# Binding a YdhR family protein from Trebonia kvetii

Target, the YdhR family protein: MSCLRWPRQLVTGAAGRRTAPPGTRTNTNERQRHMHIQVITFKLDGIDEAAYQAHVEQSAPAFAAMPGLRAKIWLANEQTNTYGGIYTWDDVAAMKAYQSGKIFQGLQANPHMIDVAVRDFSVLAGPTRVTRGGY

Starting minibinder: QLSPAERKKRELLEKMQKIKEKYKKNKHHHHHHHASSEDFEDLLYEYLTLVAGSEGNEEFLLFFLAI

The two are predicted to dock like this:
């Protein structure tokens, strides 16, 4: 099952060959068509925001190295005791590899993390590009 | 001078970065490579465990909260 955790083979098909105009628009459209967004939120029990922030600052470099992760926006709202992240994945397969891993499963089983919510979205490429949301 | 734990964290991060570089190359070259997500996940798990331990707290779950 190791190949199901992280896509070993990525399509990497050269979709740019199918375009009539020069390449930048084709590359952006394809990246947005496959781009997948994951939103994870949770509340903390017994841990304040300062302690949480100190811990995530040490964890962030490892997440920057995660295969298939384009970006992660780390979220905090002390007033509502709500934290989390917005993950931008290369594709659904990369997201599912993370979700099936023991790190993600440990997140859901942690008694200090409550009200864990996980949602994921494809991207509406056209409007996203107009408003410069393009990853 | 880095502690043994901090040196290990740096080493693990370098290994994870190499796996990501191989992932990027495979994505662009249709190349078969043996690197897998399980290798990355094991390195990530060990890294996060060291992060938890460097605060003198064996409750590594606190660092998984950060994720």
């Amino acid at each position: 099952m190791s190949c199901l955790r992280w896509p070993r083979q990525l399509v990497t098909g050269a979709a740019g060959r199918r375009t009539a105009p020069p390449g930048t628009r084709t590359n952006t459209n394809e990246r947005q068509r496959h781009m997948h967004i994951q939103v994870i939120t949770f509340k903390l029990d017994g841990i304040d925001e300062a302690a949480y922030q100190a811990h995530v600052e040490q964890s962030a470099p490892a997440f920057a190295a995660m295969p298939g992760l384009r970006a992660k926006i780390w979220l905090a709202n002390e007033q509502t005791n709500t934290y989390g992240g917005i993950y931008t994945w290369d594709d659904v397969a990369a997201m599912k590899a993370y979700q099936s891993g023991k790190i993600f499963q440990g997140l859901q089983a942690n008694p200090h993390m409550i009200d864990v919510a996980v949602r994921d979205f494809s991207v509406l490429a056209g409007p996203t590009r107009v408003t410069r949301g393009g990853y | 001078q880095l502690s043994p734990a901090e040196r290990k964290k740096r080493e693990l991060l370098e290994k994870m970065q190499k796996i990501k570089e191989k992932y990027k190359k495979n994505k662009h070259h249709h190349h078969h490579h043996h690197a897998s997500s399980e290798d990355f996940e094991d390195l990530l798990y060990e890294y996060l465990t060291l992060v938890a331990g460097s605060e003198g707290n064996e409750e590594f779950l606190l660092f998984f909260l950060a994720i």

All structures and outcomes described here were computed, not measured.

## The helical binding face

Trial 1 applied S37A, E38Q and F64Y to the starting design, the first baseline. Only Phe64 had reached the target, grazing Asn110. The prediction made this binder worse at holding the target. Tyr64 gained packing against target Ile47, so the contacts did not explain the loss.

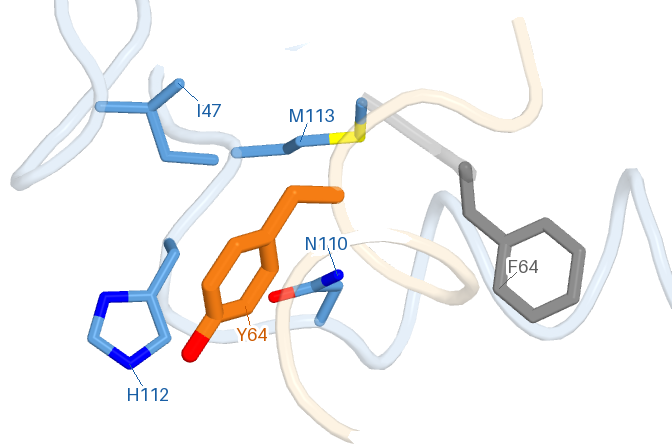
F64Y (old side chain gray, new orange) near target Ile47 and Asn110 (blue), with the old binder overlaid on the new pose. The close-ups each come from a single predicted structure, whose polar contacts are dashed; the text counts only contacts that most of the models share.

Trial 2 combined Y47R and E55K. Tyr47 had hydrogen-bonded to the target's Gln58 backbone and covered Ala62; Glu55 had brushed target His55 and Gln58. Predicted binding strength shrank sharply, and no reliable pose emerged. Arginine probably suited the nonpolar alanine poorly, although the charge reversal may have contributed.

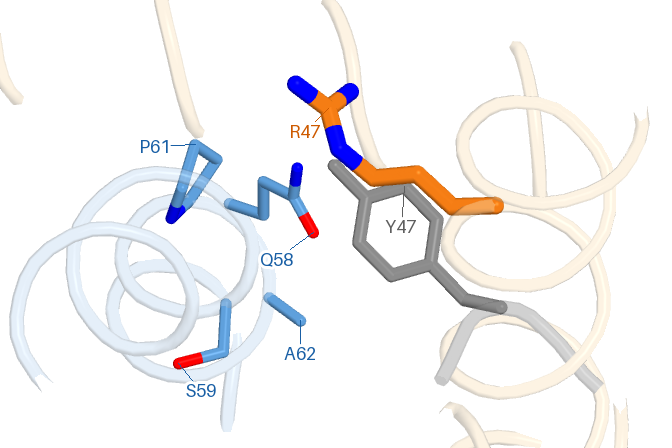
Y47R beside target Gln58 and Ala62.

Trial 3 introduced K27L, H34W, L48I and L62Y. Only Leu48 had been firmly engaged, against target Ser59 and Ile103. The computed result was a large loss in binding, without a dependable pose. Isoleucine's branching near the backbone may have spoiled the fit, but it was not tested alone.

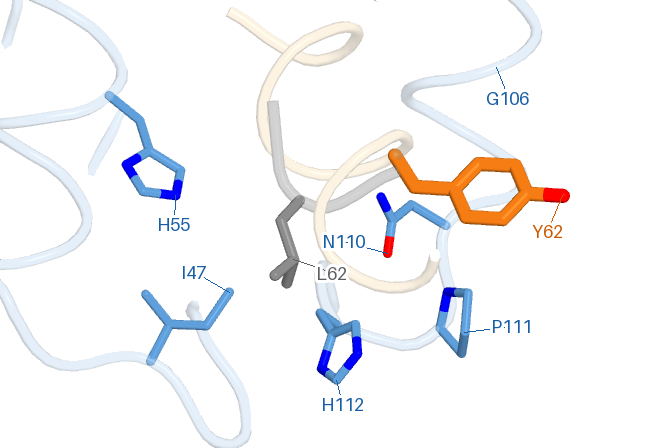
L62Y overlaid on the earlier pose, near target Asn110 and Pro111.

Trial 4 paired K20L with Y23L. Lys20 had hydrogen-bonded to the target backbone at Ala64, Met66 and Leu69; Tyr23 had covered target Pro67 and Gly68 and bonded to Asp90. With both leucines in place, predicted binding was far weaker and the placement uncertain. Their side chains cannot form hydrogen bonds, a likely cause.

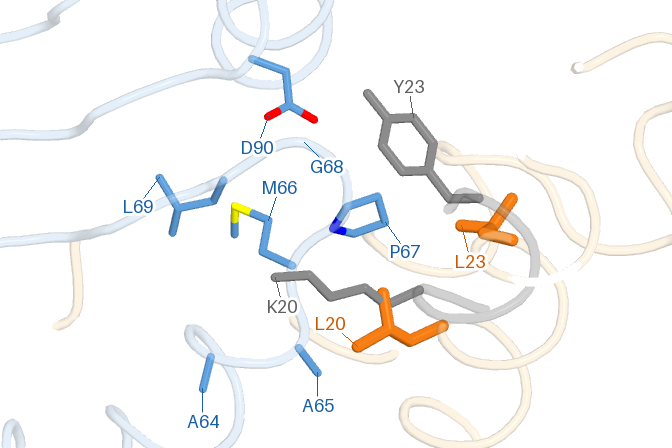
K20L and Y23L beside target Ala64 to Leu69 and Asp90.

## Around target Lys102 and Ile103

Trial 5 made K27P, E38V, L44A and L65M. Leu44 had rested on target Ile103 and Lys27 had grazed target Asp90; the others had no steady partner. In a word, the prediction was worse. Ala44 scarcely reached Ile103, binder Tyr45 lost it, and Met65 made only glancing contacts. Lost nonpolar bulk and a proline within a helix were both plausible causes.

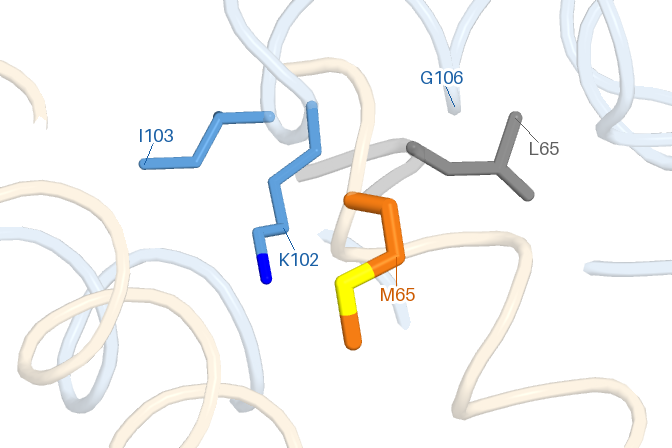
L65M near target Lys102, Ile103 and Gly106, with the old binder overlaid on the new pose.

Trial 6 combined H32N, E41D, Y47K and F63H. Glu41 had bonded to the target's Lys102 backbone, Tyr47 to its Gln58 backbone, and binder Phe63 had leaned on target His55. The modelled hold was far poorer, with no trustworthy pose. As in trial 2, exchanging Tyr47 for a cation was one suspect.

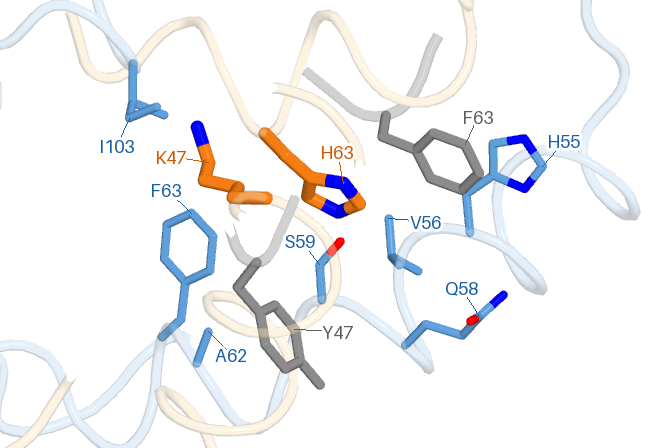
F63H and Y47K overlaid on the earlier pose, near target His55, Gln58 and Ala62.

Trial 7 introduced Y23E, E41K, F64Y and L65V, altering the partners of target Asp90 and Lys102. Predicted binding strength fell steeply, leaving the pose unresolved. Repulsion seemed likely, since the old pose would put Glu23 near the aspartate and Lys41 near the lysine.

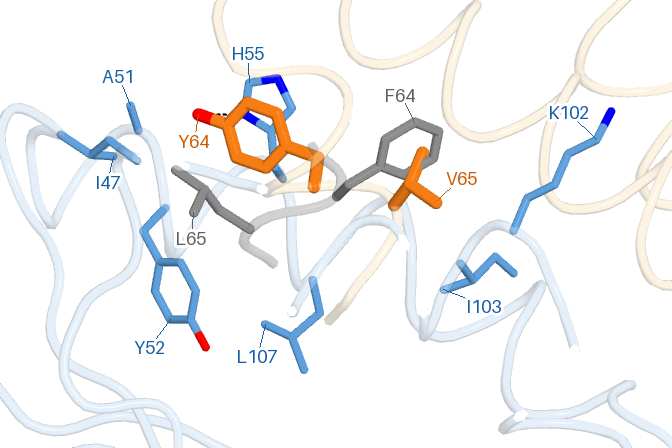
F64Y and L65V near target Ile47, His55 and Ile103.

## The target loop at Pro67 and the wider interface

Trial 8 paired K20R with H28R. Lys20 had bonded to the target loop's backbone, while His28 had no steady contact. The computed result was a gain in binding, and this became the baseline. Arg20 bonded to target Met66 and Leu69, though not Ala64, and binder Lys27 settled against target Asp90. Arginine's broad hydrogen-donating group may suit backbone carbonyls, but an indirect effect of Arg28 remained possible.

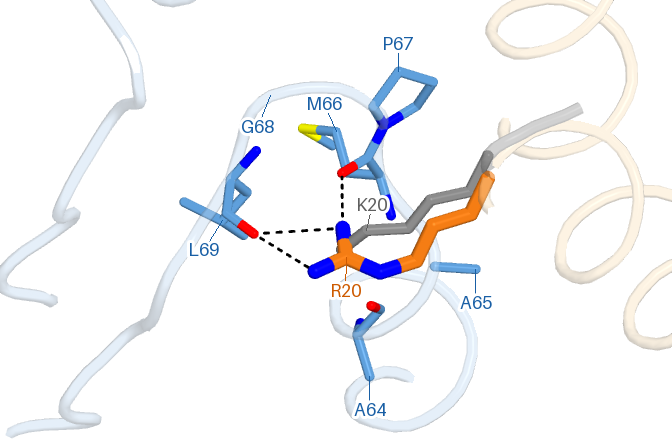
K20R beside target Ala65, Met66 and Leu69.

Trial 9 made K9R, R20M and E41K, replacing hydrogen-bond partners of the target's Gln58, loop backbone and Lys102 backbone, respectively. With these in place, predicted binding was far weaker and no pose was credible. Methionine presumably forfeited the loop bonds, and Lys41 again risked repulsion.

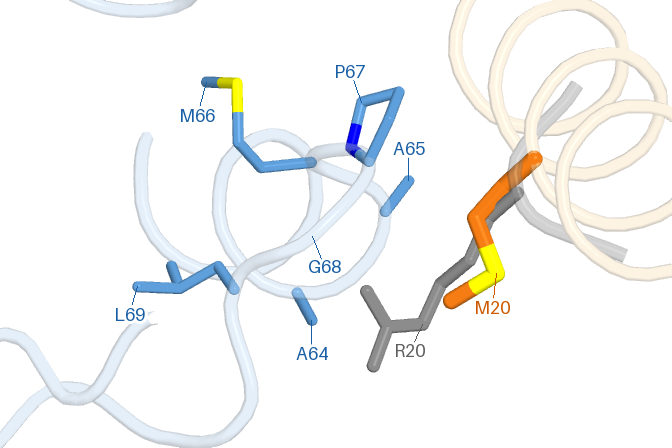
R20M beside target Ala65, Met66 and Leu69.

Trial 10 combined I19W and Y45L. Ile19 had skimmed target Pro67, and Tyr45 had lain across target Lys102 and Ile103. The predicted verdict was worse. Trp19 now pressed on the proline and Leu45 kept both partners, but binder Lys27 lost its packing with target Asp90. Leucine may have covered the patch less fully than a ring.

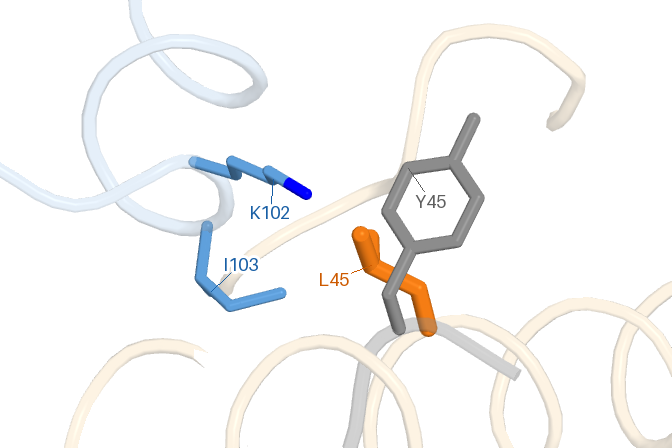
Y45L against target Lys102 and Ile103.

Trial 11 paired E55L with I67L. Glu55 had hydrogen-bonded to target His55, and Ile67 had touched target His55, Val56 and Met113. The prediction left the binder about as good at holding the target, and neither replacement was kept. Leu55 met target Ala54 and His55, while Leu67 newly reached target Tyr52 and Phe63. New packing perhaps offset the lost polar bonds.

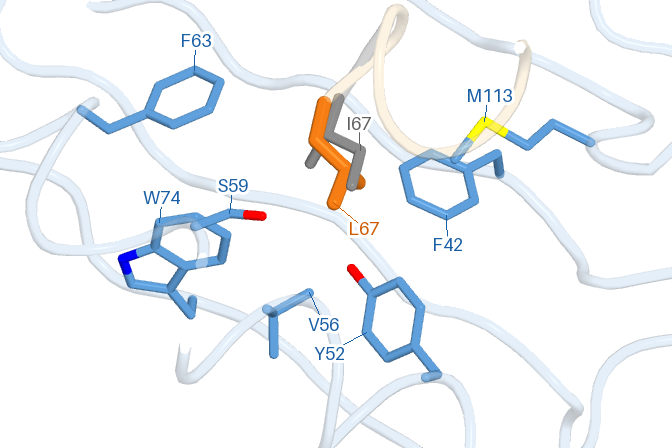
I67L among target Tyr52, Val56, Phe63 and Met113.

Trial 12 introduced R20I and F60M. Arg20 had bonded to the target loop, and Phe60 had rested on target His112. Predicted binding strength dropped greatly, with no reliable placement. A nonpolar residue at position 20 again accompanied a large loss, suggesting that a hydrogen-bond donor mattered there.

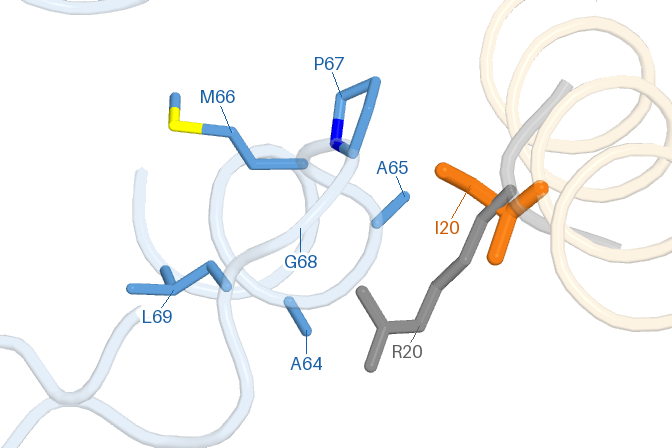
R20I beside target Ala65, Met66 and Leu69.

## Around target Gln58, Pro61 and Ala62

Trial 13 made M16I and F63N. Met16 had covered target Ala62, while binder Phe63 now engaged target Asn110 and Pro111. The calculation showed a large loss of binding and an uncertain pose. Losing either methionine's reach or the aromatic surface could have been responsible.

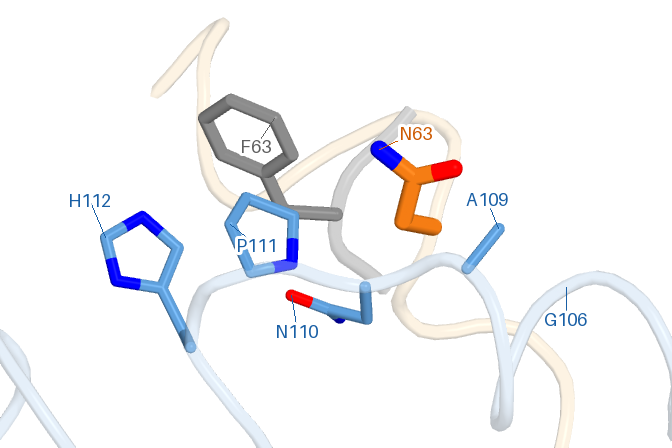
F63N near target Asn110 and Pro111.

Trial 14 combined K9F, Y23F and F64K. Lys9 had bonded to target Gln58, Tyr23 had covered target Pro67 and Gly68, and Phe64 had met target Ile47 and His55. With these replacements, predicted binding was weaker. Phe23 preserved its packing, but Phe9 and Lys64 found no steady partners, making them the likelier causes.

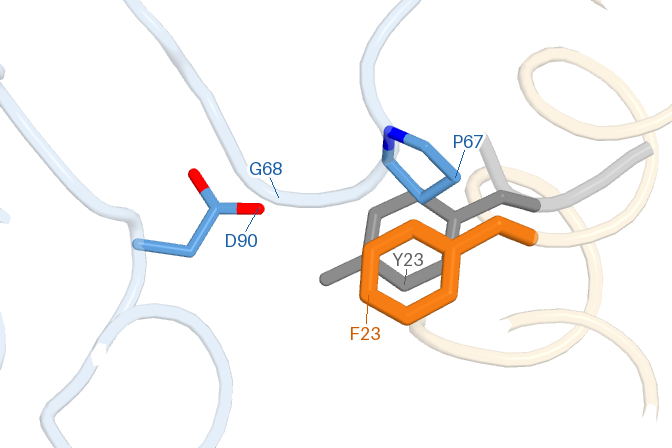
Y23F near target Pro67, Gly68 and Asp90.

Trial 15 introduced L13M, M16F and V51M, at positions that together had covered target Gln58, Pro61 and Ala62. In short, the prediction was worse. Those contacts survived and Phe16 added target Ala65, but binder Lys9 and Arg20 lost their hydrogen bonds. The extra bulk may have held the first helix away from the target.

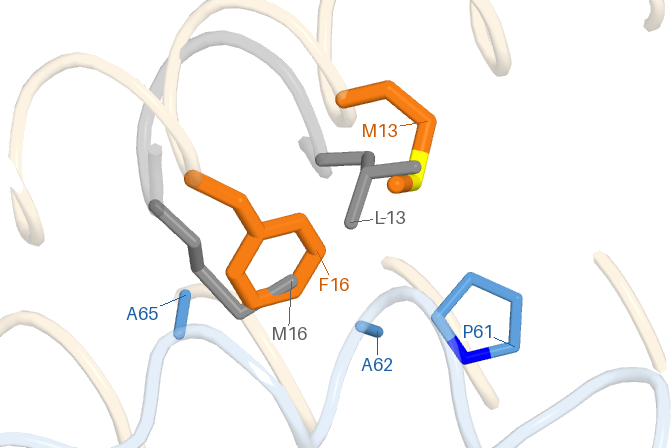
L13M and M16F against target Pro61, Ala62 and Ala65.

Trial 16 made L13V, M16L and Y23W. Leu13 and Met16 had shared target Ala62, and Tyr23 had lain on the target loop. The modelled binder held the target far less well, without a dependable pose. All three could still offer nonpolar surface, so shape was probably the difficulty.

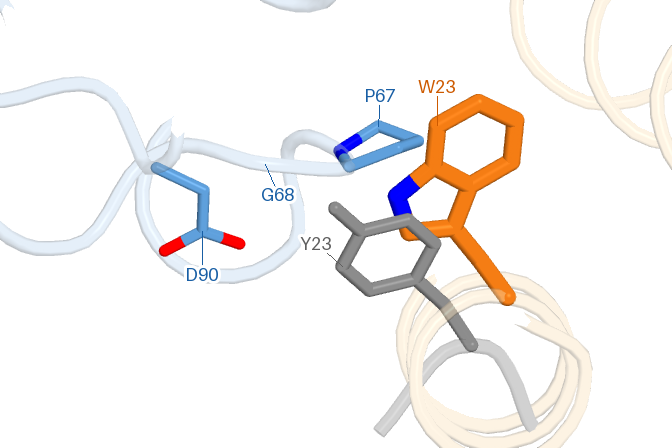
Y23W near target Pro67, Gly68 and Asp90.

## Around the binder's second and third helices

Trial 17 combined E41D, L61F and L65G. Glu41 had engaged target Gly101 and Lys102, Leu61 had no steady partner, and Leu65 had grazed target Asn110. Predicted binding strength grew, and this became the baseline. In a shifted pose, Asp41 added a salt bridge to target Lys102, and Phe61 nestled among target Ile47, Tyr52, His55 and Met113. Either could have helped, although E41D had also accompanied the loss in trial 6.

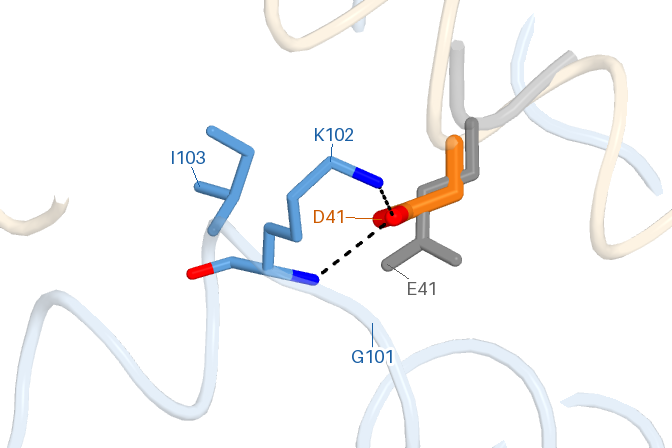
E41D beside target Gly101, Lys102 and Ile103.

Trial 18 introduced L13A, K27S, F40M and F63L. The old residues had, respectively, touched target Pro61, formed a salt bridge with Asp90, covered Ala65 to Pro67, and met Ile103, Gly106 and Asn110. The computed result was a large loss in binding. The pose moved, Ala13 and Ser27 disengaged, Met40 kept only target Pro67, and Leu63 made only light contacts. Binder Arg20 also lost backbone bonds. Several smaller side chains together probably left the interface undersupported.

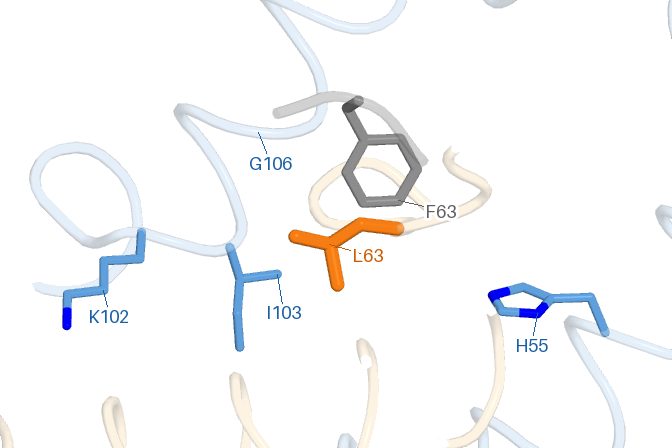
F63L near target His55, Ile103 and Gly106, with the old binder overlaid on the new pose.

Trial 19 made K9M, L44M, E55L and I67A. Lys9 and Glu55 had bonded to target Gln58 and His55, respectively; Leu44 had touched target Ile103, and Ile67 no longer had a steady partner. With these in place, predicted binding was stronger, and all were kept. Met44 spanned target Ala62, Phe63, Met66 and Ile103, and Leu55 met target Ala54 and His55, although the Lys9 bond and Asp41 salt bridge disappeared. Flexible methionine filling a nonpolar hollow was a plausible explanation, but no variant isolated it.

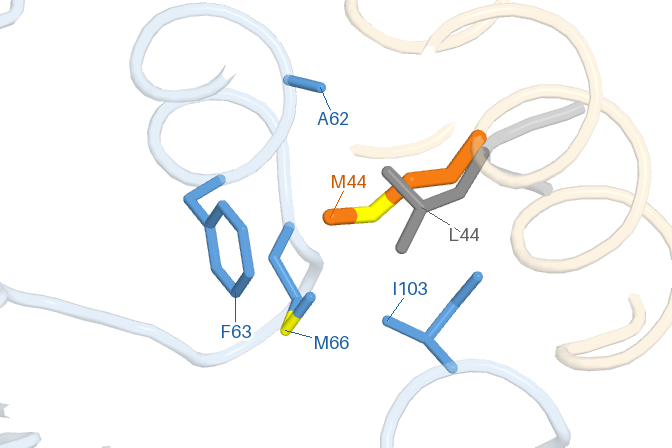
L44M among target Ala62, Phe63, Met66 and Ile103.

## The whole interface

The best design came from trial 19 and was predicted to bind far better than the start. It carried K9M, K20R, H28R, E41D, L44M, E55L, L61F, L65G and I67A.

Final sequence: QLSPAERKMRELLEKMQKIREKYKKNKRHHHHHHASSEDFDDLMYEYLTLVAGSLGNEEFFLFFGAA

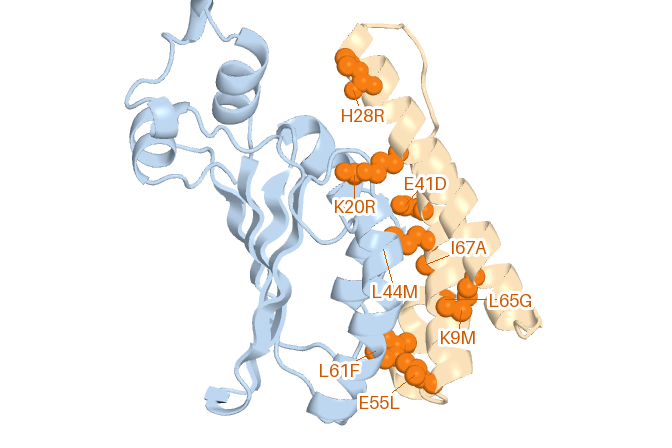
The final complex, with the target pale blue, the binder pale orange and the changed side chains as orange spheres.

Because replacements always came in groups, preferences at single positions remained inferences. At the target's Pro67 loop, the predictions favored a long hydrogen-bond donor at binder position 20, especially arginine, supported by the rings of Tyr23 and Phe40, with Lys27 facing target Asp90 and Asp91. Across target Ala62 and Ile103, they favored closely fitted nonpolar and aromatic binder residues: Leu13, Met16, Met44, Tyr45, Tyr47 and Leu48. Acidic residues at binder positions 41 and 42 suited target Lys102, while phenylalanines at 60, 61 and 63 suited the target surface around Ile47, His55 and Asn110 to Met113.

The predictions disfavored variants with a nonpolar residue at binder position 20, a positive charge at 41 or 47, extra bulk at 16, or trimmed packing residues. Added contacts alone were an unreliable guide, particularly when the hydrogen bonds to the target loop were lost.